Student: The target is a DUF4332 domain-containing protein from Microbacteriaceae, possibly just one domain of it.

Target sequence: MTTQAFDPAAELKELLEAGAITEKALQAITGIRSERLEAFLDEHAGAPVGLSARPQVLSDDEIVRLSVLAGQLTEGMQVGDDERLRAIYESLTIDCRLTARNIADLAGLDAGDVDAVLRDPGSLPAEKKYRLALAGSHLINAVNLARRER

Starting minibinder: MSNDEIAILILKKIKEALKQPDMRYLKKRQLLIVLKYMEKHMPHMSEEIKELEDELKEILKEFKEKIKKRRKK

A model of the two together, with the target as the first chain:
Amino acid sequence: MTTQAFDPAAELKELLEAGAITEKALQAITGIRSERLEAFLDEHAGAPVGLSARPQVLSDDEIVRLSVLAGQLTEGMQVGDDERLRAIYESLTIDCRLTARNIADLAGLDAGDVDAVLRDPGSLPAEKKYRLALAGSHLINAVNLARRER
Amino acid sequence: MSNDEIAILILKKIKEALKQPDMRYLKKRQLLIVLKYMEKHMPHMSEEIKELEDELKEILKEFKEKIKKRRKK
């Protein structure tokens, strides 16, 4: 028995117990109130809900968001730095229709470096990857604010 | 809800999301991470999960090829 069974609540509870996240952080991230979070965590982690309290029934959306978050905070953190960097720039070009020249001009970067990150980020020195990552992070946040997620 | 039921619900939501042609590339990549997470932990459902994972990988590959064509210009 080498792999733990799929149990997003147990995964989130392990992160809480290790101190990697807090319940306040989970509430801030998801918008799910603490009583409802505890129902999700306690139901799957074995802790009883209060005997005289009404059970909390999470919606399908809440369950999915918590479960997806559990996977993103664990499996998602194993994605390598170069792949994350490439994915940022792929998103800017595919989703936002920004060319490498557009991005370079906006960020004060070399268009050749933007082209290189799309082709092979491992070819770039760490200093350039650092600058690309910061610019890419800003651009993603700026377009998300303007575009509204669908 | 049981963990198996949670997994079925997530797969249903991903299948519904993949029918939306305007879903962002970055979100598609994030959904692939979720599928890998589920596959790793649910060997009894691995065939269904792998089918959806392969579908998503093909969609992502098509978008990458579109970028290559635009960059050649």

The structures and outcomes here are computed predictions, with no binding measured. What do Y25H and R71S do together in the binder?

Tutor: The variant ranks lower. Histidine keeps the tyrosine's hydrogen bonds to target E90 and D95 and its contact with I94. Serine gives up the arginine's salt bridge to target D115 and its contact with L118. Either that loss or the smaller ring at 25 could be responsible.

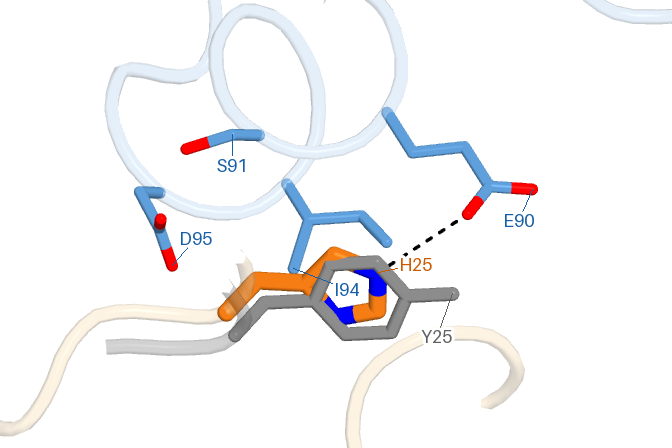
Y25H beside target E90, I94 and D95, with the old side chain gray, the new one orange and target residues blue. In every panel, a dashed line is a polar contact in that particular model; only those that persist from model to model count as bonds in the text.

Student: What about K13R with I67A?

Tutor: This pair ranks higher. In the first helix, arginine rests against target V64, which lysine only grazed. In the third, alanine still meets target I94 but no longer reaches E90. Better packing at V64 or less crowding near E90 might explain the gain. Both substitutions carry forward into the best design so far.

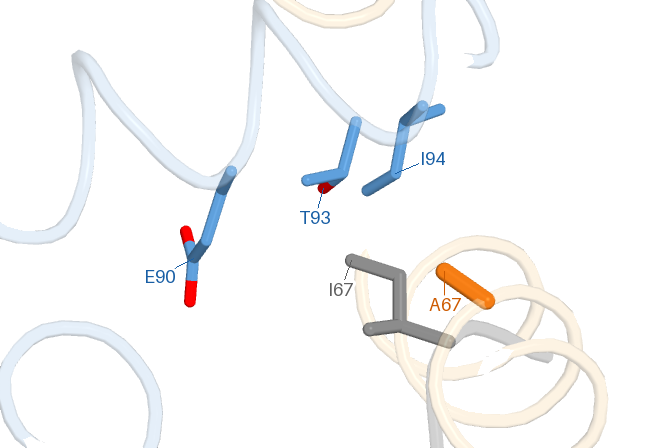
I67A near target E90, T93 and I94.

Student: And R24K with K40I?

Tutor: The ranking is about the same. Lysine at loop position 24 stays against target D95 and R147 but loses the hydrogen bond to N144. Isoleucine at 40 touches target E75 without the former salt bridge. Neither polar link appears essential.

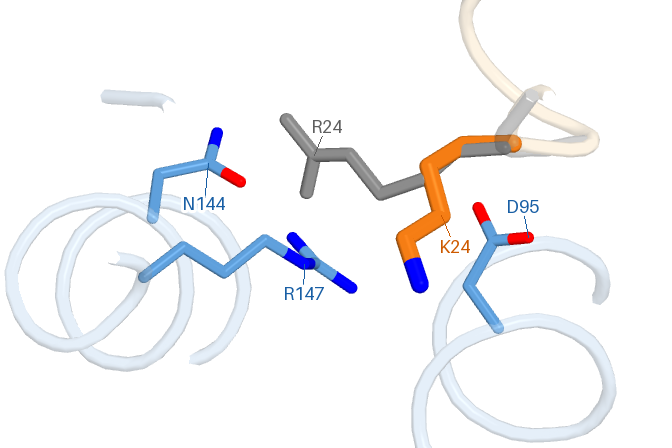
R24K with target D95, N144 and R147.

Student: How does N3I fare?

Tutor: It ranks lower than the best design so far. Near the start of the first helix, asparagine hydrogen-bonds to the backbone of target F6 and to D7. Isoleucine touches both residues, but its hydrocarbon side chain cannot make those bonds, which probably explains the drop.

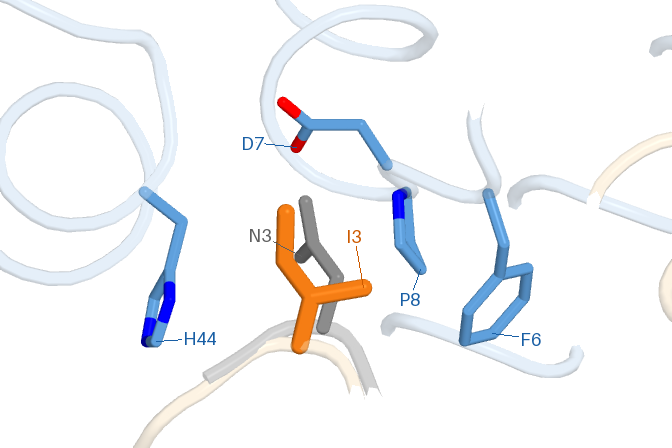
N3I next to target F6, D7 and P8.

Student: Suppose K40I is paired with F63H?

Tutor: There is no real change in rank. Position 40 again loses its salt bridge while staying against target E75. Histidine meets target I94 as phenylalanine did, so a more polar ring seems acceptable there.

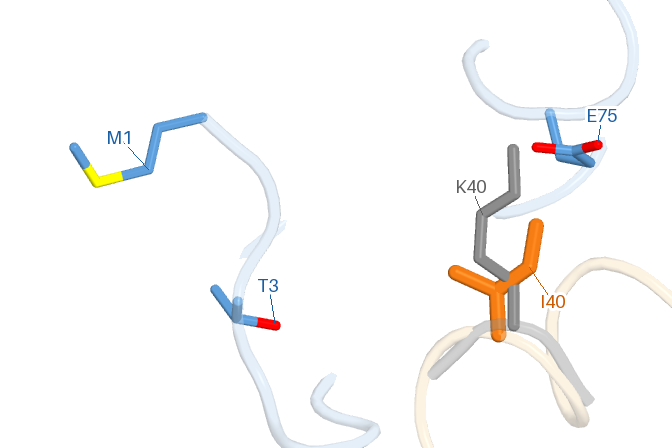
K40I near target M1, T3 and E75.

Student: What does R24T do alone?

Tutor: It ranks about level. Threonine keeps contact with target D95 and R147, losing the hydrogen bond to N144 but also removing a positive charge beside R147. Those effects may cancel, or both may be minor.

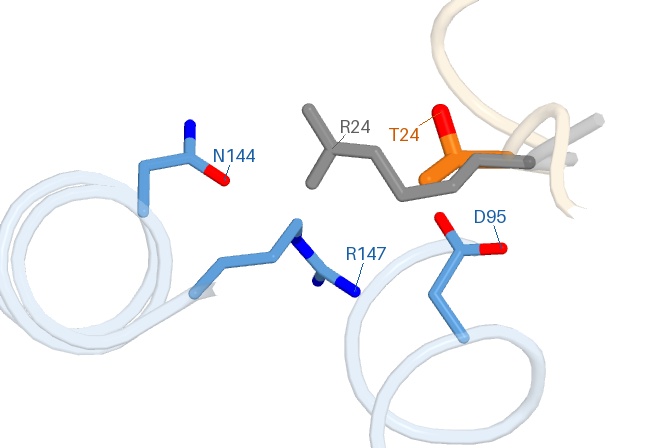
R24T beside target D95, N144 and R147.

Student: And R71A?

Tutor: The rank holds steady. In the best design so far, this arginine near the binder's end leans on target L118 without the earlier bridge to D115. Alanine makes no lasting contact, so touching L118 looks dispensable. That casts suspicion on Y25H in the first variant, although the background differs.

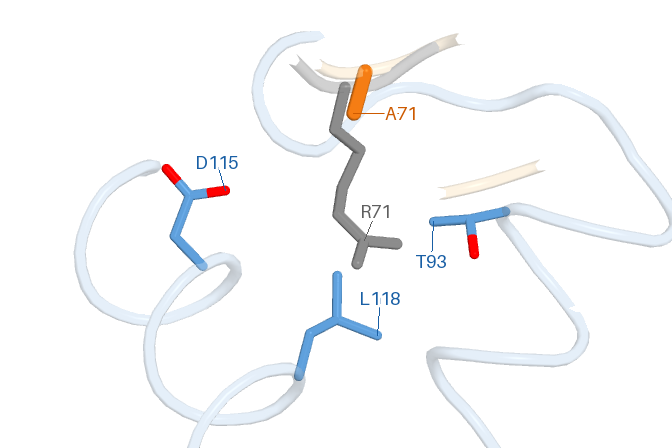
R71A with target T93, D115 and L118.

Student: What happens with Y25E and M42I?

Tutor: That variant ranks far lower. Glutamate keeps the backbone bond to target D95 and the contact with I94, but loses the hydrogen bond to E90. The binder's L26 and F63 also lose contact with target S91 and I94, respectively. Isoleucine at 42 touches target F6 as methionine did. A negative charge near E90 and D95 is a plausible cause, though M42I cannot be excluded.

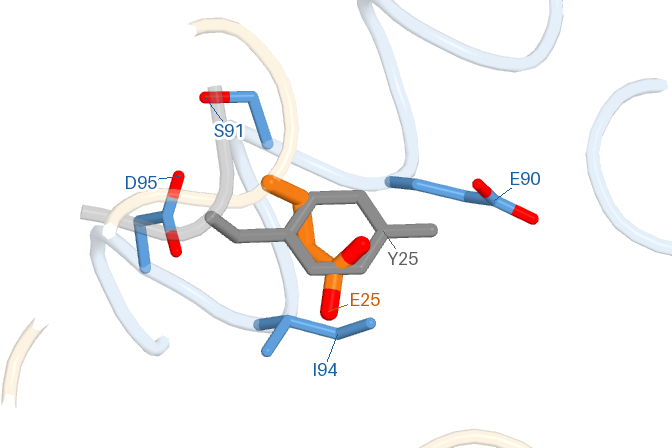
Y25E among target E90, S91, I94 and D95.

Student: How about R24T together with R70A?

Tutor: The result is essentially a tie. Threonine again stays against target D95 and R147 without bonding to N144. Alanine at 70 gives up contact with target R97, and with it a close pairing of positive charges. Neither arginine seems necessary.

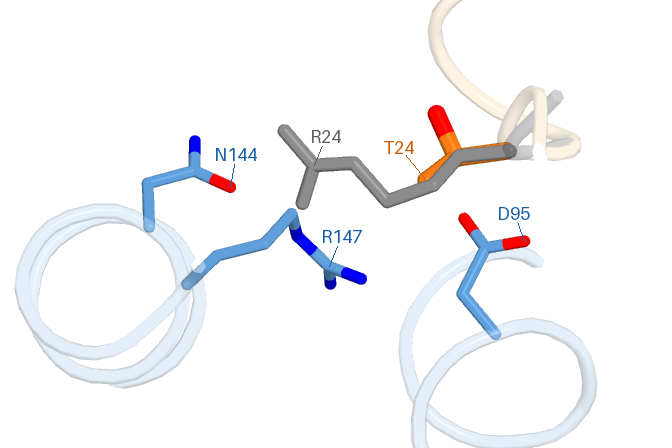
R24T near target D95, N144 and R147.

Student: What does N3Y do?

Tutor: It ranks lower. Tyrosine touches target F6, but the bond to that residue's backbone disappears, as does all contact with D7. The binder's M1 also leaves target I63. As with isoleucine, a bulkier side chain seems a poor exchange for asparagine's hydrogen bonds.

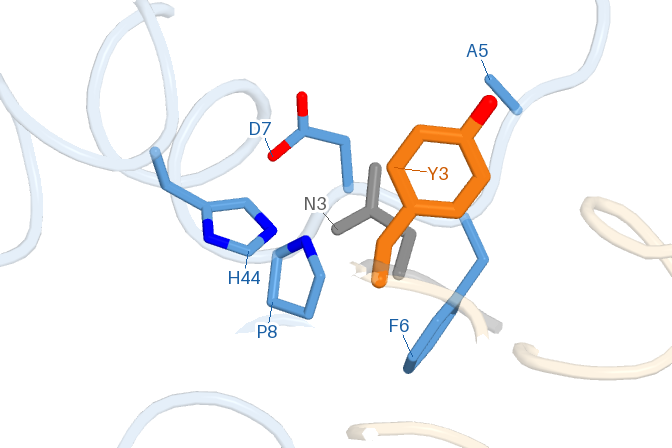
N3Y beside target F6, D7 and P8.

Student: And L9F combined with R24Y?

Tutor: Together they rank much lower. Phenylalanine keeps leucine's contacts with target D60 and V64, while tyrosine stays by D95 and R147 without bonding to N144. Elsewhere, binder R13 gains a salt bridge to target D61, but binder M1 and L26 lose target I63 and S91. Losing the N144 bond was tolerated before, so bulk from either ring is a likelier cause, though the contacts don't settle it.

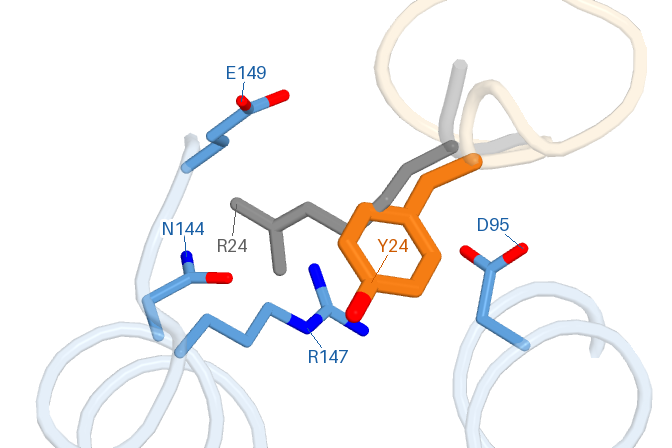
R24Y with target D95, N144, R147 and E149.

Student: What about H41R?

Tutor: It ranks higher and becomes the best design so far. At the end of the second helix, histidine touched target A5 and F6 and hydrogen-bonded to the backbone of Q4. Arginine gives up that bond, keeps the backbone-to-backbone bond with F6, and forms salt bridges with target E11 and E75. Its length and positive charge probably suit this acidic patch.

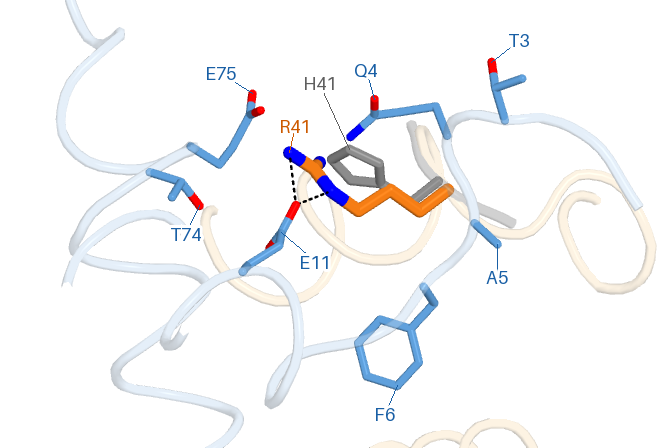
H41R among target Q4, A5, F6, E11 and E75.

Student: How do I10V and L26N compare with that?

Tutor: They leave the rank about where it was. The smaller valine still reaches target V64. Asparagine keeps leucine's contact with target S91 and its backbone bond to D95, and adds a hydrogen bond to S91 with no evident benefit.

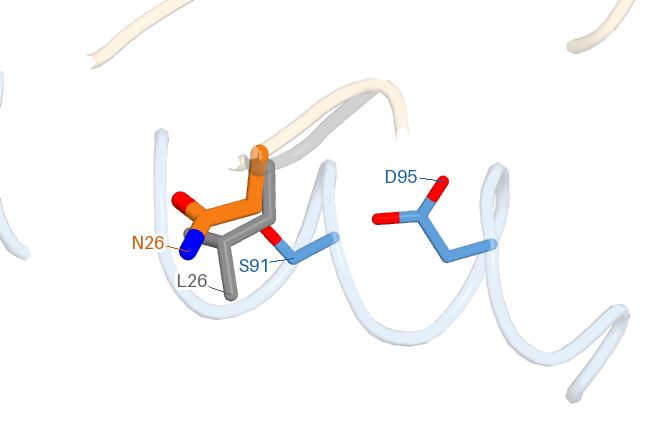
L26N beside target S91 and D95.

Student: And K57R?

Tutor: It ranks much the same. Neither side chain at this third-helix position makes lasting contact with the target, and the charge is conserved.

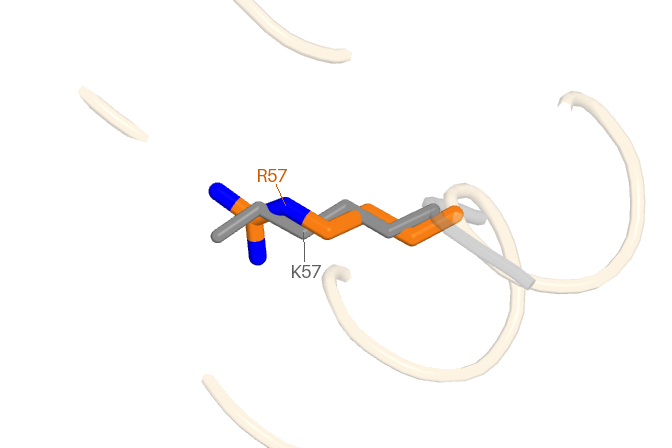
K57R, with no target residue near enough to be drawn.

Student: What comes of R71N?

Tutor: The rank hardly moves. Asparagine loses the contact with target L118 and only brushes T93 and T99. As with alanine, this suggests position 71 contributes little in these designs.

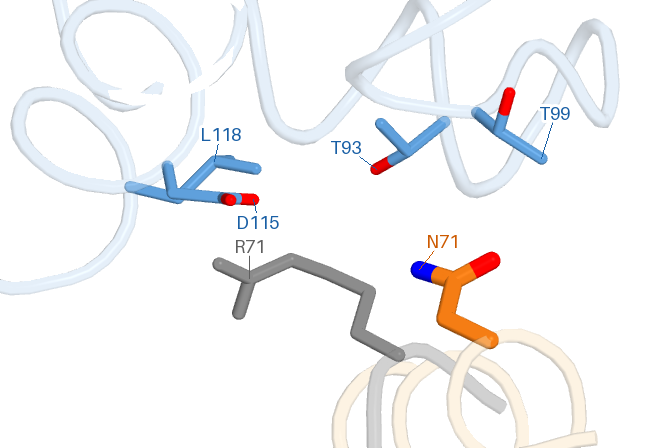
R71N near target T93, T99, D115 and L118.

Student: And F63H by itself?

Tutor: It ranks alongside the best design so far. Either ring lies against target I94, consistent with the earlier pairing of F63H with K40I.

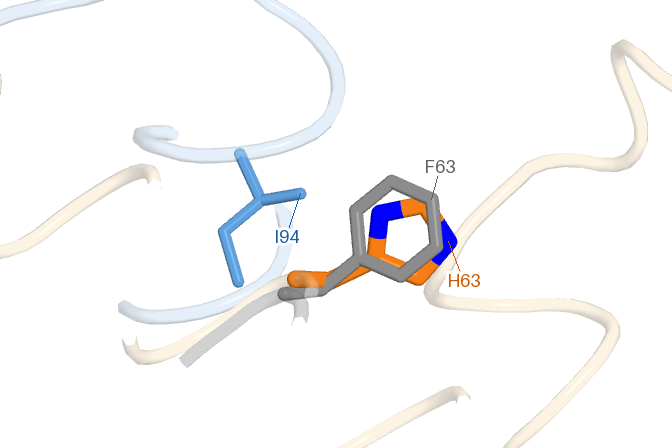
F63H next to target I94.

Student: Which design is best overall?

Tutor: The one carrying K13R, I67A and H41R. It ranks far higher than the starting design, and its interface is predicted with confidence.

Final sequence: MSNDEIAILILKRIKEALKQPDMRYLKKRQLLIVLKYMEKRMPHMSEEIKELEDELKEILKEFKEKAKKRRKK

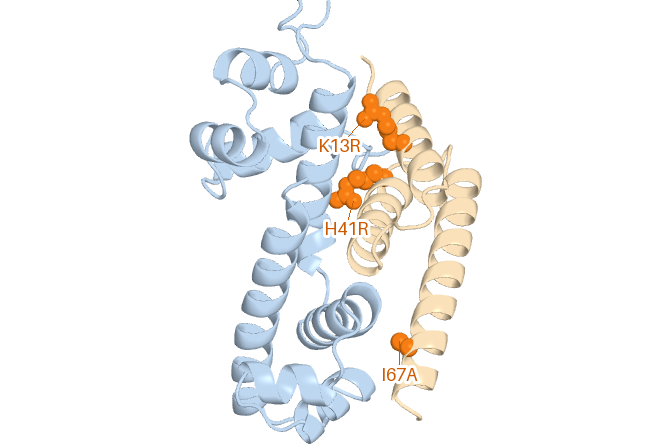
The whole final complex, with the target pale blue, the binder pale orange and the side chains that differ from the start as orange spheres.

Student: So what does this target want from a binder?

Tutor: The predictions favor hydrophobic side chains around target F6, supplied by binder I6, A7, Y37, M38 and M42, and along target V64 and V68, supplied by binder L9, I10 and V34. Many of these were never varied, so their role is inferred from contacts.

The clearest preferences are a small hydrogen-bonding asparagine at binder position 3, facing target F6 and D7, and arginine at 41, reaching target E11 and E75. Tyrosine at 25, against target E90 and I94, looks worth keeping, though it was only replaced alongside other substitutions. R13 and A67 are favored as a pair. Binder positions 10, 26, 40, 57, 63, 70 and 71 are more forgiving, and 24 accepts lysine or threonine.

The predictions argue against isoleucine or tyrosine at binder position 3. With the blame less certain, they also argue against a negative charge at 25 beside the target's acidic residues, and against adding aromatic rings at 9 and 24 together.